The surface that this 94-residue minibinder covered on the high-potential iron-sulfur protein of Allochromatium vinosum consisted mostly of loops, with a short stretch of helix. It offered exposed hydrophobic side chains alongside hydroxyls, amides and basic groups.

Target sequence: SAPANAVAADDATAIALKYNQDATKSERVAAARPGLPPEEQHCANCQFMQADAAGATDEWKGCQLFPGKLINVNGWCASWTLKAG

Starting binder sequence: QSKEEILRKVKKIIKRNKAQIKGTKKELREAAKKSPKAKKAARRIFKLFLKLLLKNFLKNYKKLKKEGEPSEEAEEEVEEFEEEIEEEEKDFNQ

Computed backbone of the complex, before any changes:
Amino acid sequence: SAPANAVAADDATAIALKYNQDATKSERVAAARPGLPPEEQHCANCQFMQADAAGATDEWKGCQLFPGKLINVNGWCASWTLKAG
Amino acid sequence: QSKEEILRKVKKIIKRNKAQIKGTKKELREAAKKSPKAKKAARRIFKLFLKLLLKNFLKNYKKLKKEGEPSEEAEEEVEEFEEEIEEEEKDFNQ
């Protein structure tokens, strides 16, 4: 079900940024990033998400911090930033 | 939009971005301690993060300028933030 270019759990960037494709299993509560309550934070509303990346589906989108790869829209990472306006 | 509303939005976005820079920097400093290879990766990731954060911020500011003329204070806030981004990358690499 995950595309071949989905961010892997052992991806160096994913590890450094504590990326999890399931935001409910992430450290988003402890991280307390501003802009939304932690339980509402996920890649779908992140500034870095790219809807038009190659191979994107409704569930799997691009992310500027993971060039050439797809993140799950229900995921989260430590660089999560509320999309402006 | 009024000059005061544009300034308010600019300050809100900058405050949020500064908090995110602080948090991301903390995570990447911790990751960098694991090995020399991890340190190199953290530097590359942080540089990319800062570049993209600033790019997205300036794109949003450009949209705000289409909705009204920003004040001199708003322009100063933007310039100061740009300088802070440059200093954050230098600080992380030290």
């Amino acid at each position: 079900s995950a595309p071949a270019n989905a961010v892997a759990a052992d991806d160096a960037t994913a590890i450094a940024l504590k990326y999890n494709q399931d935001a409910t299993k992430s450290e988003r509560v402890a991280a307390a990033r501003p802009g939304l309550p932690p339980e509402e934070q996920h890649c779908a509303n992140c500034q870095f998400m790219q809807a038009d990346a190659a191979g994107a589906t409704d569930e799997w989108k691009g992310c500027q911090l993971f060039p050439g790869k797809l993140i799950n829209v229900n995921g989260w990472c430590a660089s999560w930033t509320l999309k402006a306006g | 939009q009024s000059k005061e509303e544009i300034l308010r939005k600019v300050k809100k976005i900058i405050k949020r971005n500064k908090a995110q820079i602080k948090g991301t920097k903390k995570e990447l400093r911790e990751a960098a301690k694991k090995s020399p290879k991890a340190k190199k990766a953290a530097r590359r990731i942080f540089k990319l993060f800062l570049k993209l954060l600033l790019k997205n911020f300036l794109k949003n500011y450009k949209k705000l300028k289409k909705e009204g003329e920003p004040s001199e204070e708003a322009e100063e806030e933007v310039e100061e933030f740009e300088e802070e981004i440059e200093e954050e990358e230098k600080d992380f690499n030290q």

All structures here were computed, and each effect on binding was judged from a prediction model's assessment of the interface, not measured.

At the start, Arg16, Gln20, Thr24, Glu27 and Leu28 of the binder's first helix met target Pro34, Trp80, Ser79, Lys18 and Leu17, respectively. On its second helix, Ile45 lay against target Thr13 and Leu17, while Leu48, Phe49 and Leu52 covered the patch around target Phe48 and Leu65. Each mutant of the binder was made from, and compared with, the current lead, initially the starting design.

Gly23→Asp with Glu27→Phe, both in the first helix, was predicted to diminish binding sharply. The backbone hydrogen bond from Gly23 to target Arg33 disappeared, and the aspartate only grazed the surface. Phe27 still lay against target Lys18 but could not replace the glutamate's salt bridge. Either mutation could have been responsible.

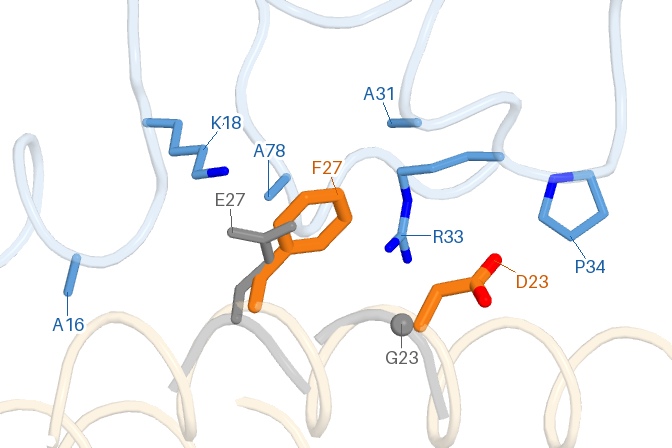
Gly23→Asp and Glu27→Phe near target Lys18, Arg33 and Pro34, with old side chains gray, new ones orange and target residues blue. Throughout, dashed lines are the polar contacts of just the one model drawn; the text goes by what most predictions agree on, which may be fewer bonds.

The mutant carrying Leu28→Trp and Phe49→Gln was far inferior by the score. Tryptophan kept the leucine's partners, target Ala16 and Leu17, and reached target Ser79. Glutamine hydrogen-bonded to that serine, which lost its bond to binder Thr24, but the phenylalanine's contact with target Phe48 was gone. Crowding and lost aromatic packing were both plausible costs.

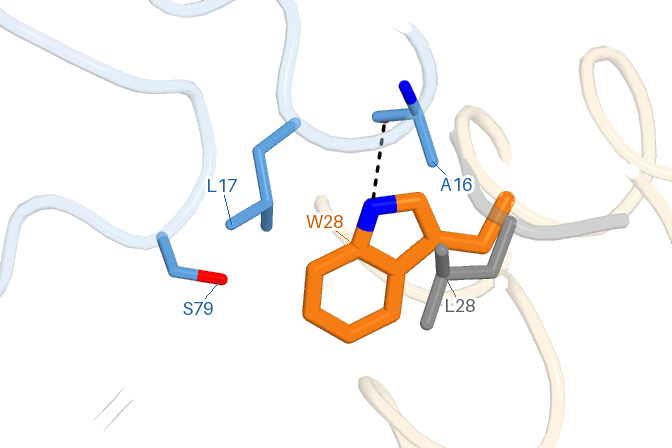
Leu28→Trp beside target Ala16, Leu17 and Ser79.

Together, Arg16→Gln, Gln20→Glu and Thr24→Trp were predicted to diminish binding greatly. The original residues had held the first helix against target Pro34 and the loop from Ser79 to Leu82. This mutant could not be placed reliably on the target, so its contacts offered no explanation.

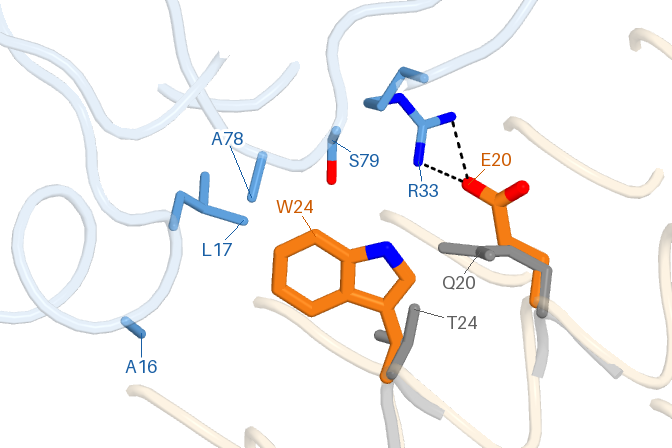
Gln20→Glu and Thr24→Trp near target Arg33, Ala78 and Ser79, with the old binder laid onto the new pose.

Arg16→Phe left predicted binding about the same. Like the arginine, the ring rested on target Pro34, although its other partner changed from target Leu82 to Thr81. The positive charge at this position therefore seemed dispensable.

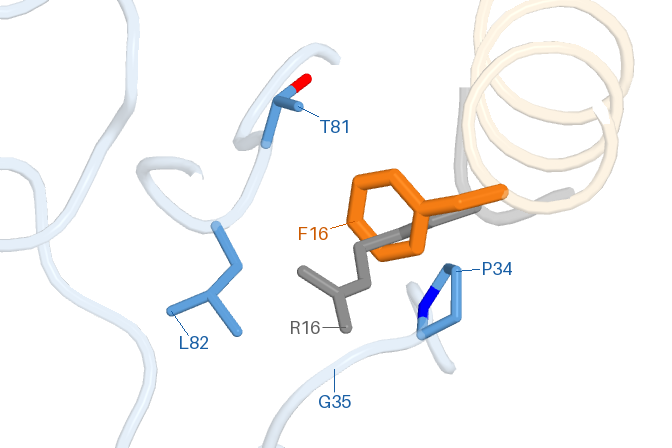
Arg16→Phe among target Pro34, Thr81 and Leu82.

Leu28→Val was level with the current lead by the score. The shorter side chain only brushed target Ala16 and Leu17, where leucine had packed, suggesting that close contact there contributed little or was offset by small adjustments elsewhere.

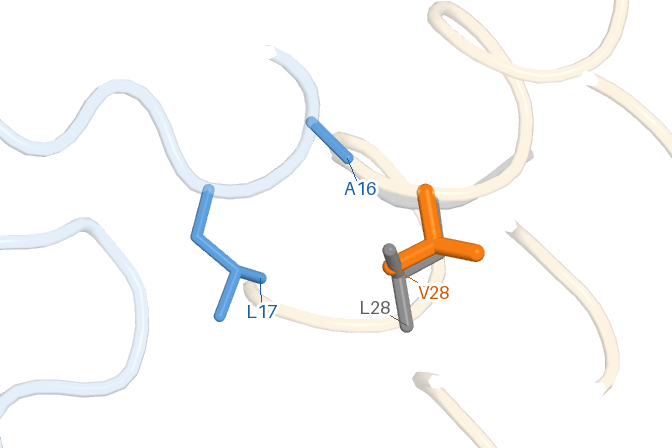
Leu28→Val opposite target Ala16 and Leu17.

Lys15→Glu, Arg44→Lys and Glu77→Met, in the first, second and third helices respectively, made no appreciable difference to predicted binding. None of these positions touched the target consistently before or after, which probably explained why even a charge reversal was tolerated.

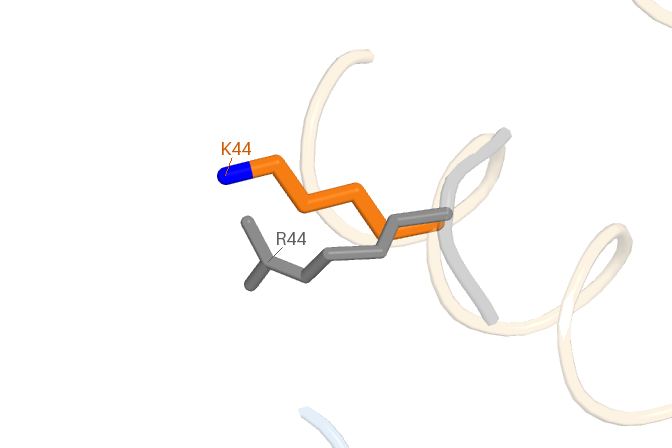
Arg44→Lys, with no target residue close enough to be drawn.

By the score, Leu28→Tyr was inferior. Tyrosine kept contact with target Leu17, gave up target Ala16, and hydrogen-bonded to target Ser79, while binder Thr24 lost its own bond to that serine. Tryptophan had reached the same residue, so a large ring at position 28 appeared to intrude on a neighboring site that leucine and valine left alone.

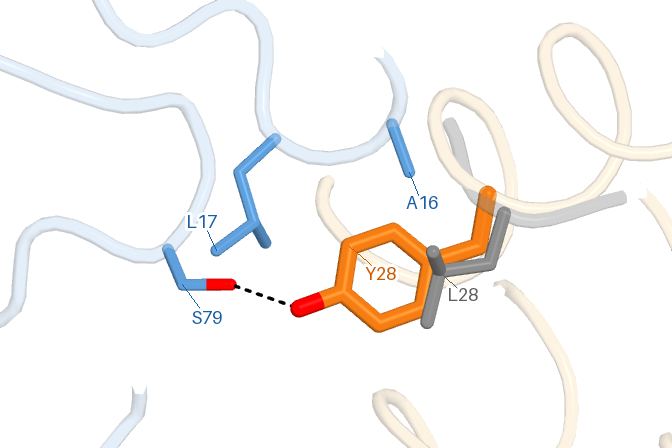
Leu28→Tyr with target Ala16, Leu17 and Ser79.

The combination of Arg16→Trp, Ile45→His and Asn60→Leu was predicted to diminish binding. Trp16 lay on target Thr81 and Leu82 without the arginine's contact to Pro34, and position 60 stayed at the fringe. His45 kept the isoleucine's partners and added a hydrogen bond to target Ser79, while binder Gln20, Gly23 and Thr24 lost their original hydrogen bonds. The first helix may have been unsettled, though no single mutation could be blamed.

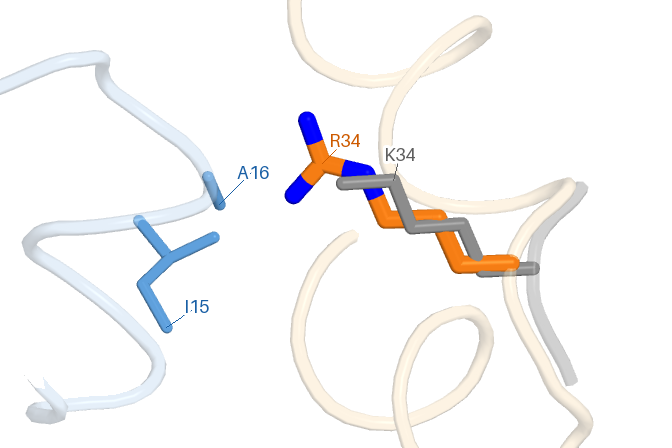
Lys34→Arg near target Ile15 and Ala16.

The single mutation Lys34→Arg, which was tried just before that combination, was neutral by the score. Lysine had only skimmed target Ile15, and arginine skimmed target Ile15 and Ala16, as might be expected of a conservative exchange at the rim. The starting design remained the current lead.

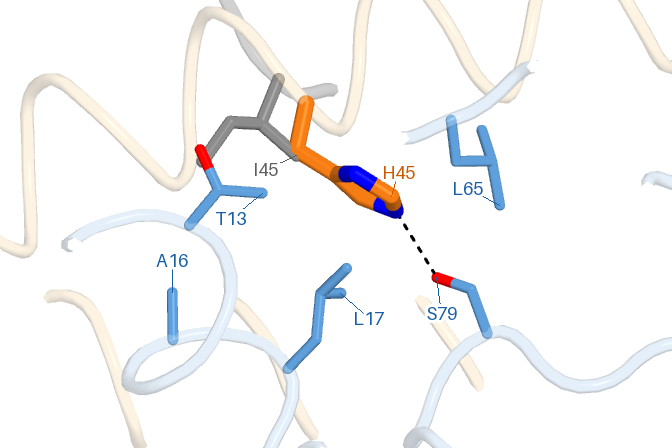
Ile45→His among target Thr13, Leu17, Leu65 and Ser79.

Thr24→Val was predicted to boost binding, and this mutant became the current lead. Replacing the hydroxyl with a methyl group preserved the branched shape but turned a hydrogen bond to target Ser79 into a packing contact. Binder Gln20 also gained a hydrogen bond to target Thr81. A buried hydroxyl must repay the cost of shedding water, and a small nonpolar group may have filled this site more cheaply.

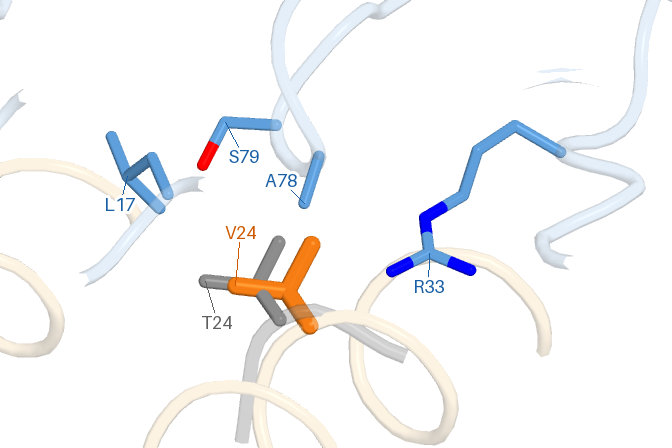
Thr24→Val near target Leu17, Ala78 and Ser79.

With Leu52→Thr, predicted binding hardly moved. Threonine retained the leucine's contacts with target Phe48 and Gln64 but fell short of target Leu65. Binder Ile45 picked up that contact, perhaps compensating.

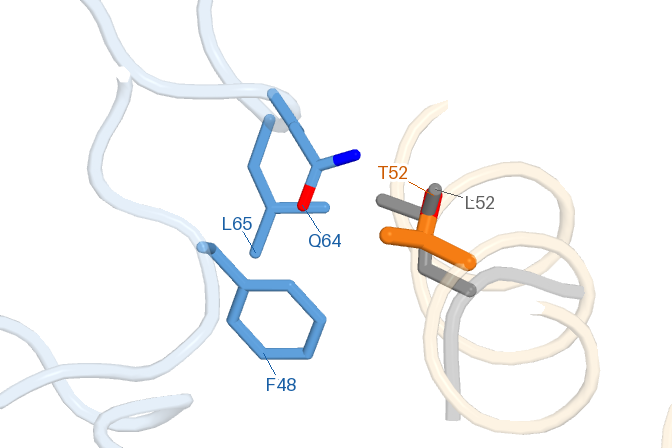
Leu52→Thr facing target Phe48, Gln64 and Leu65.

A mutant with Val24→Asn, Arg44→His and Leu52→His was inferior by the score. Asn24 restored a hydrogen bond to target Ser79, His44 lacked the one that arginine made to target Thr13 in the current lead, and His52 lost touch with target Leu65. The result fitted a nonpolar preference at position 24 without isolating it.

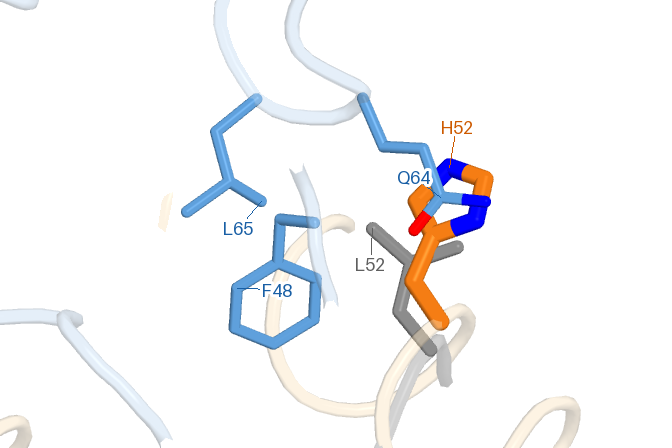
Leu52→His beside target Phe48, Gln64 and Leu65.

On its own, Glu77→Met left predicted binding essentially unchanged. Neither side chain at this third-helix position made lasting contact with the target. Binder Gln20 and Val24 lost contacts with target Ser79, at no evident cost.

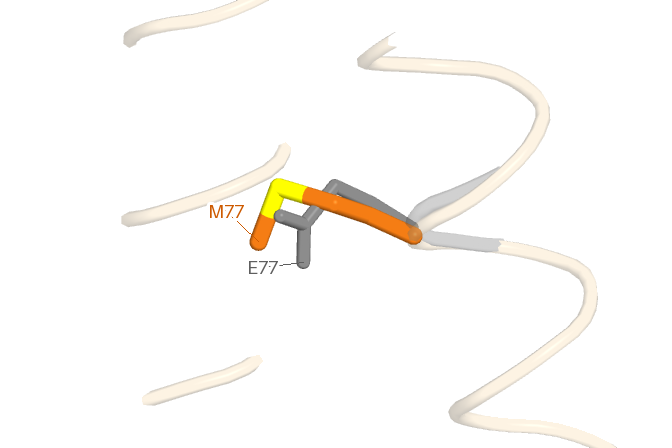
Glu77→Met, with no target residue near enough to be shown.

Arg16→Tyr paired with Leu52→Glu was far superior by the score, and both mutations entered the current lead. Where arginine had rested only on target Pro34, tyrosine spread over target Pro34, Gly35, Thr81 and Leu82 and hydrogen-bonded to the backbones of that proline and leucine. Glu52 kept the leucine's packing partners and added a hydrogen bond to target Gln64. Each new side chain joined a nonpolar body to a polar tip, which plausibly suited these mixed surfaces, but their contributions could not be separated.

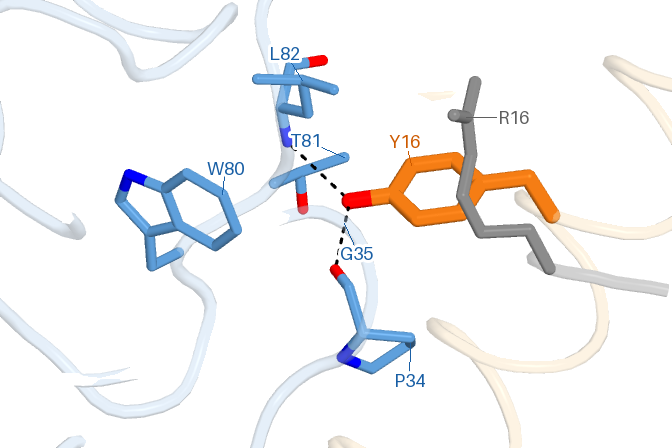
Arg16→Tyr among target Pro34, Gly35, Thr81 and Leu82.

Gln20→Leu, Arg44→Thr and Ile45→Leu were jointly predicted to diminish binding. Leu20 could not reproduce the glutamine's hydrogen bonds to target Thr81 and the backbone of target Trp80, and neighboring binder Tyr16 lost much of its packing. Thr44 dropped the bond to target Thr13, whereas Leu45 kept the isoleucine's contacts. The missing polar interactions were a likely cause.

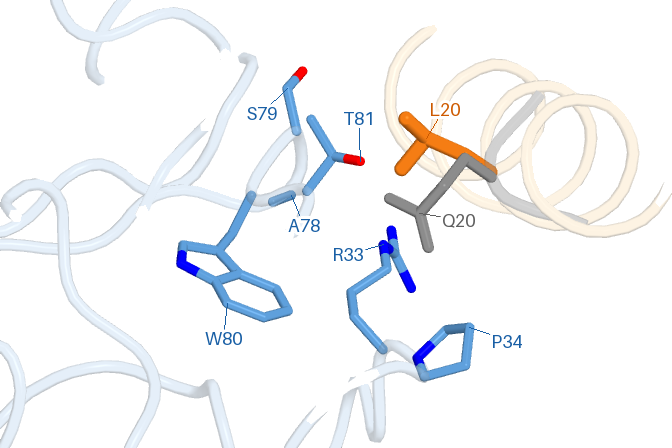
Gln20→Leu near target Ser79, Trp80 and Thr81.

The set of Gln20→Thr, Glu27→Asp and Asn60→Glu was predicted to boost binding slightly and was carried into the current lead. Thr20 preserved the hydrogen bonds to target Trp80 and Thr81, Asp27 kept the salt bridge to target Lys18, and Glu60 settled against target Ala84, which asparagine had only grazed. Binder Asn17 gained a bond to target Gln47, although binder Tyr16 lost its bonds to the target backbone. Shorter side chains at 20 and 27 may have made the same polar contacts while surrendering less freedom of motion.

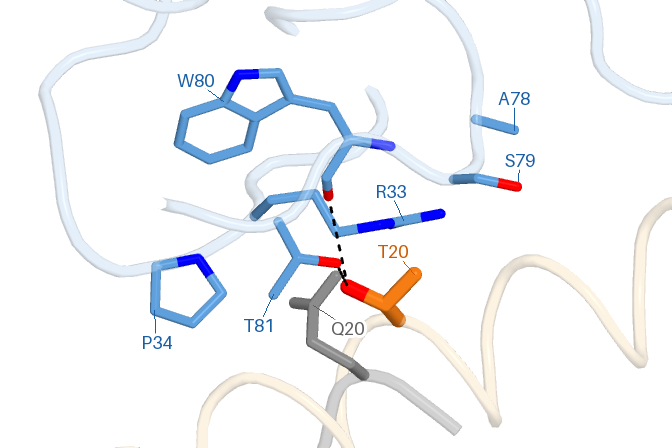
Gln20→Thr alongside target Ser79, Trp80 and Thr81.

Gly23→Ala, combined with the reversions Glu52→Leu and Glu60→Asn, gave a mutant far inferior by the score. Alanine pressed on target Arg33, which glycine had scarcely touched, Leu52 lost the hydrogen bond to target Gln64, and Asn60 shifted from target Ala84 to Gly85. The added methyl or the lost carboxylates could have accounted for the result. Binder Tyr16 regained its bonds to the target backbone, evidently without making up the difference.

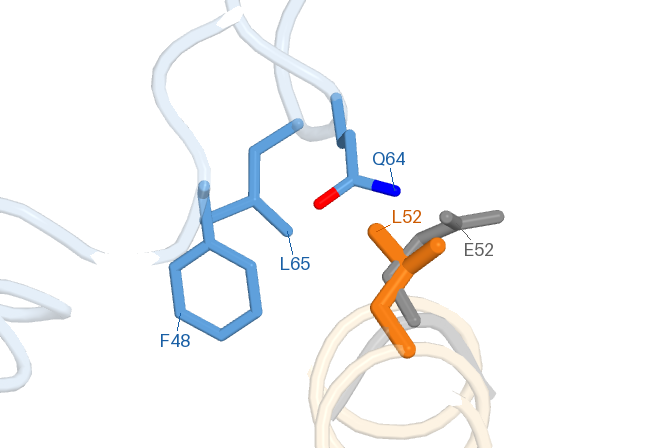
Glu52→Leu opposite target Phe48, Gln64 and Leu65.

Asp27→Glu with Phe49→Ile was comparable to the current lead by the score. The longer acid kept the salt bridge to target Lys18 but approached the like charge of the target's own Glu27. Ile49 held on to target Leu65 and exchanged target Phe48 and Ser79 for Leu17, suggesting that an aliphatic group could stand in for the ring.

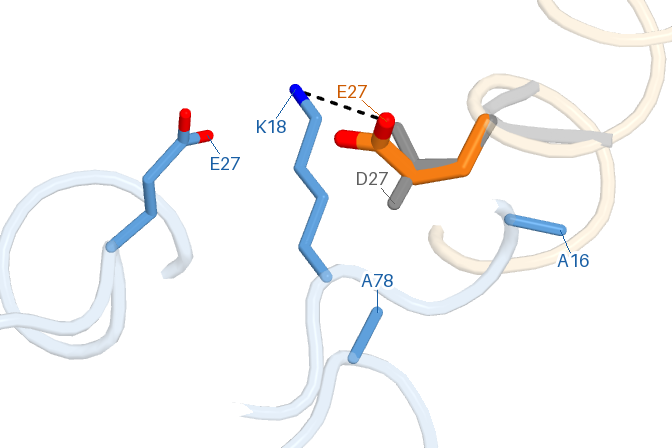
Binder Asp27→Glu near target Lys18, Glu27 and Ala78.

After Asp27→Trp and Ile45→Gln, predicted binding was about the same. Tryptophan gave up the salt bridge but lay across target Lys18, Glu27, Trp76 and Ala78, so broader packing may have replaced the charge pair. Gln45 maintained the isoleucine's contacts with target Thr13 and Leu17 and hydrogen-bonded to the former. Neither mutation was kept.

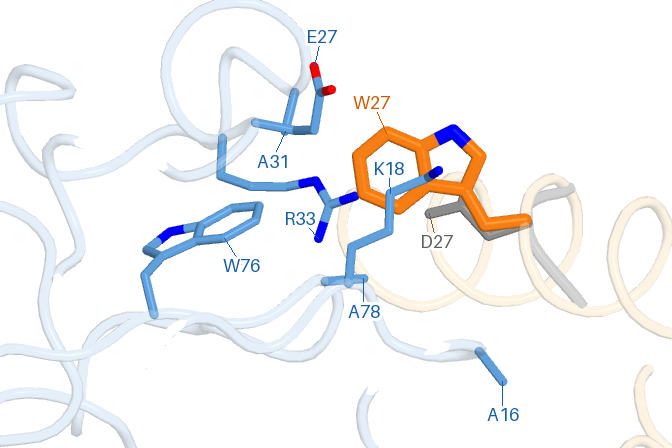
Asp27→Trp among target Lys18, Glu27, Trp76 and Ala78.

The best design overall carried Arg16→Tyr, Gln20→Thr, Thr24→Val, Glu27→Asp, Leu52→Glu and Asn60→Glu. It was far superior to the start by the score, and its interface was predicted with confidence.

Final binder sequence: QSKEEILRKVKKIIKYNKATIKGVKKDLREAAKKSPKAKKAARRIFKLFLKELLKNFLKEYKKLKKEGEPSEEAEEEVEEFEEEIEEEEKDFNQ

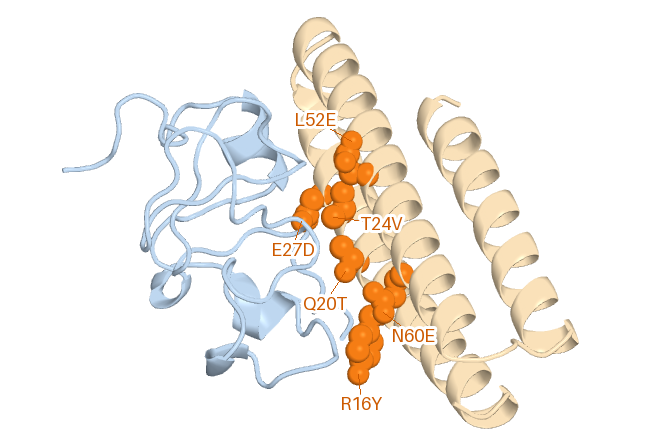
The whole final complex, with the target pale blue, the binder pale orange and side chains that differ from the start as orange spheres.

The predictions favored a binder whose first helix followed the target loop from Ser79 to Leu82, with a small nonpolar residue at position 24 and a hydrogen-bonding one, threonine or glutamine, at 20. Valine at 24 was the only gain traced to a single mutation. The largest came from tyrosine at 16, against target Pro34 and Leu82, together with glutamate at 52, against target Gln64. Hydrophobic residues at binder positions 48, 49 and 53 covered the patch around target Phe48 and Leu65, while binder Asn17 and Asn56 bonded to target Gln47. Position 27 accepted either acid opposite target Lys18, and even tryptophan when position 45 was glutamine.

The predictions disfavored large aromatic residues at binder position 28, where leucine or valine sufficed. Less certainly, because the mutations came in groups, they argued against replacing glycine at 23, putting leucine at 20, or placing a larger side chain at 24. Added hydrogen bonds were no guarantee of better predicted binding: those from mutated side chains to target Ser79 appeared only in inferior mutants, and the favored design covered that serine with close packing.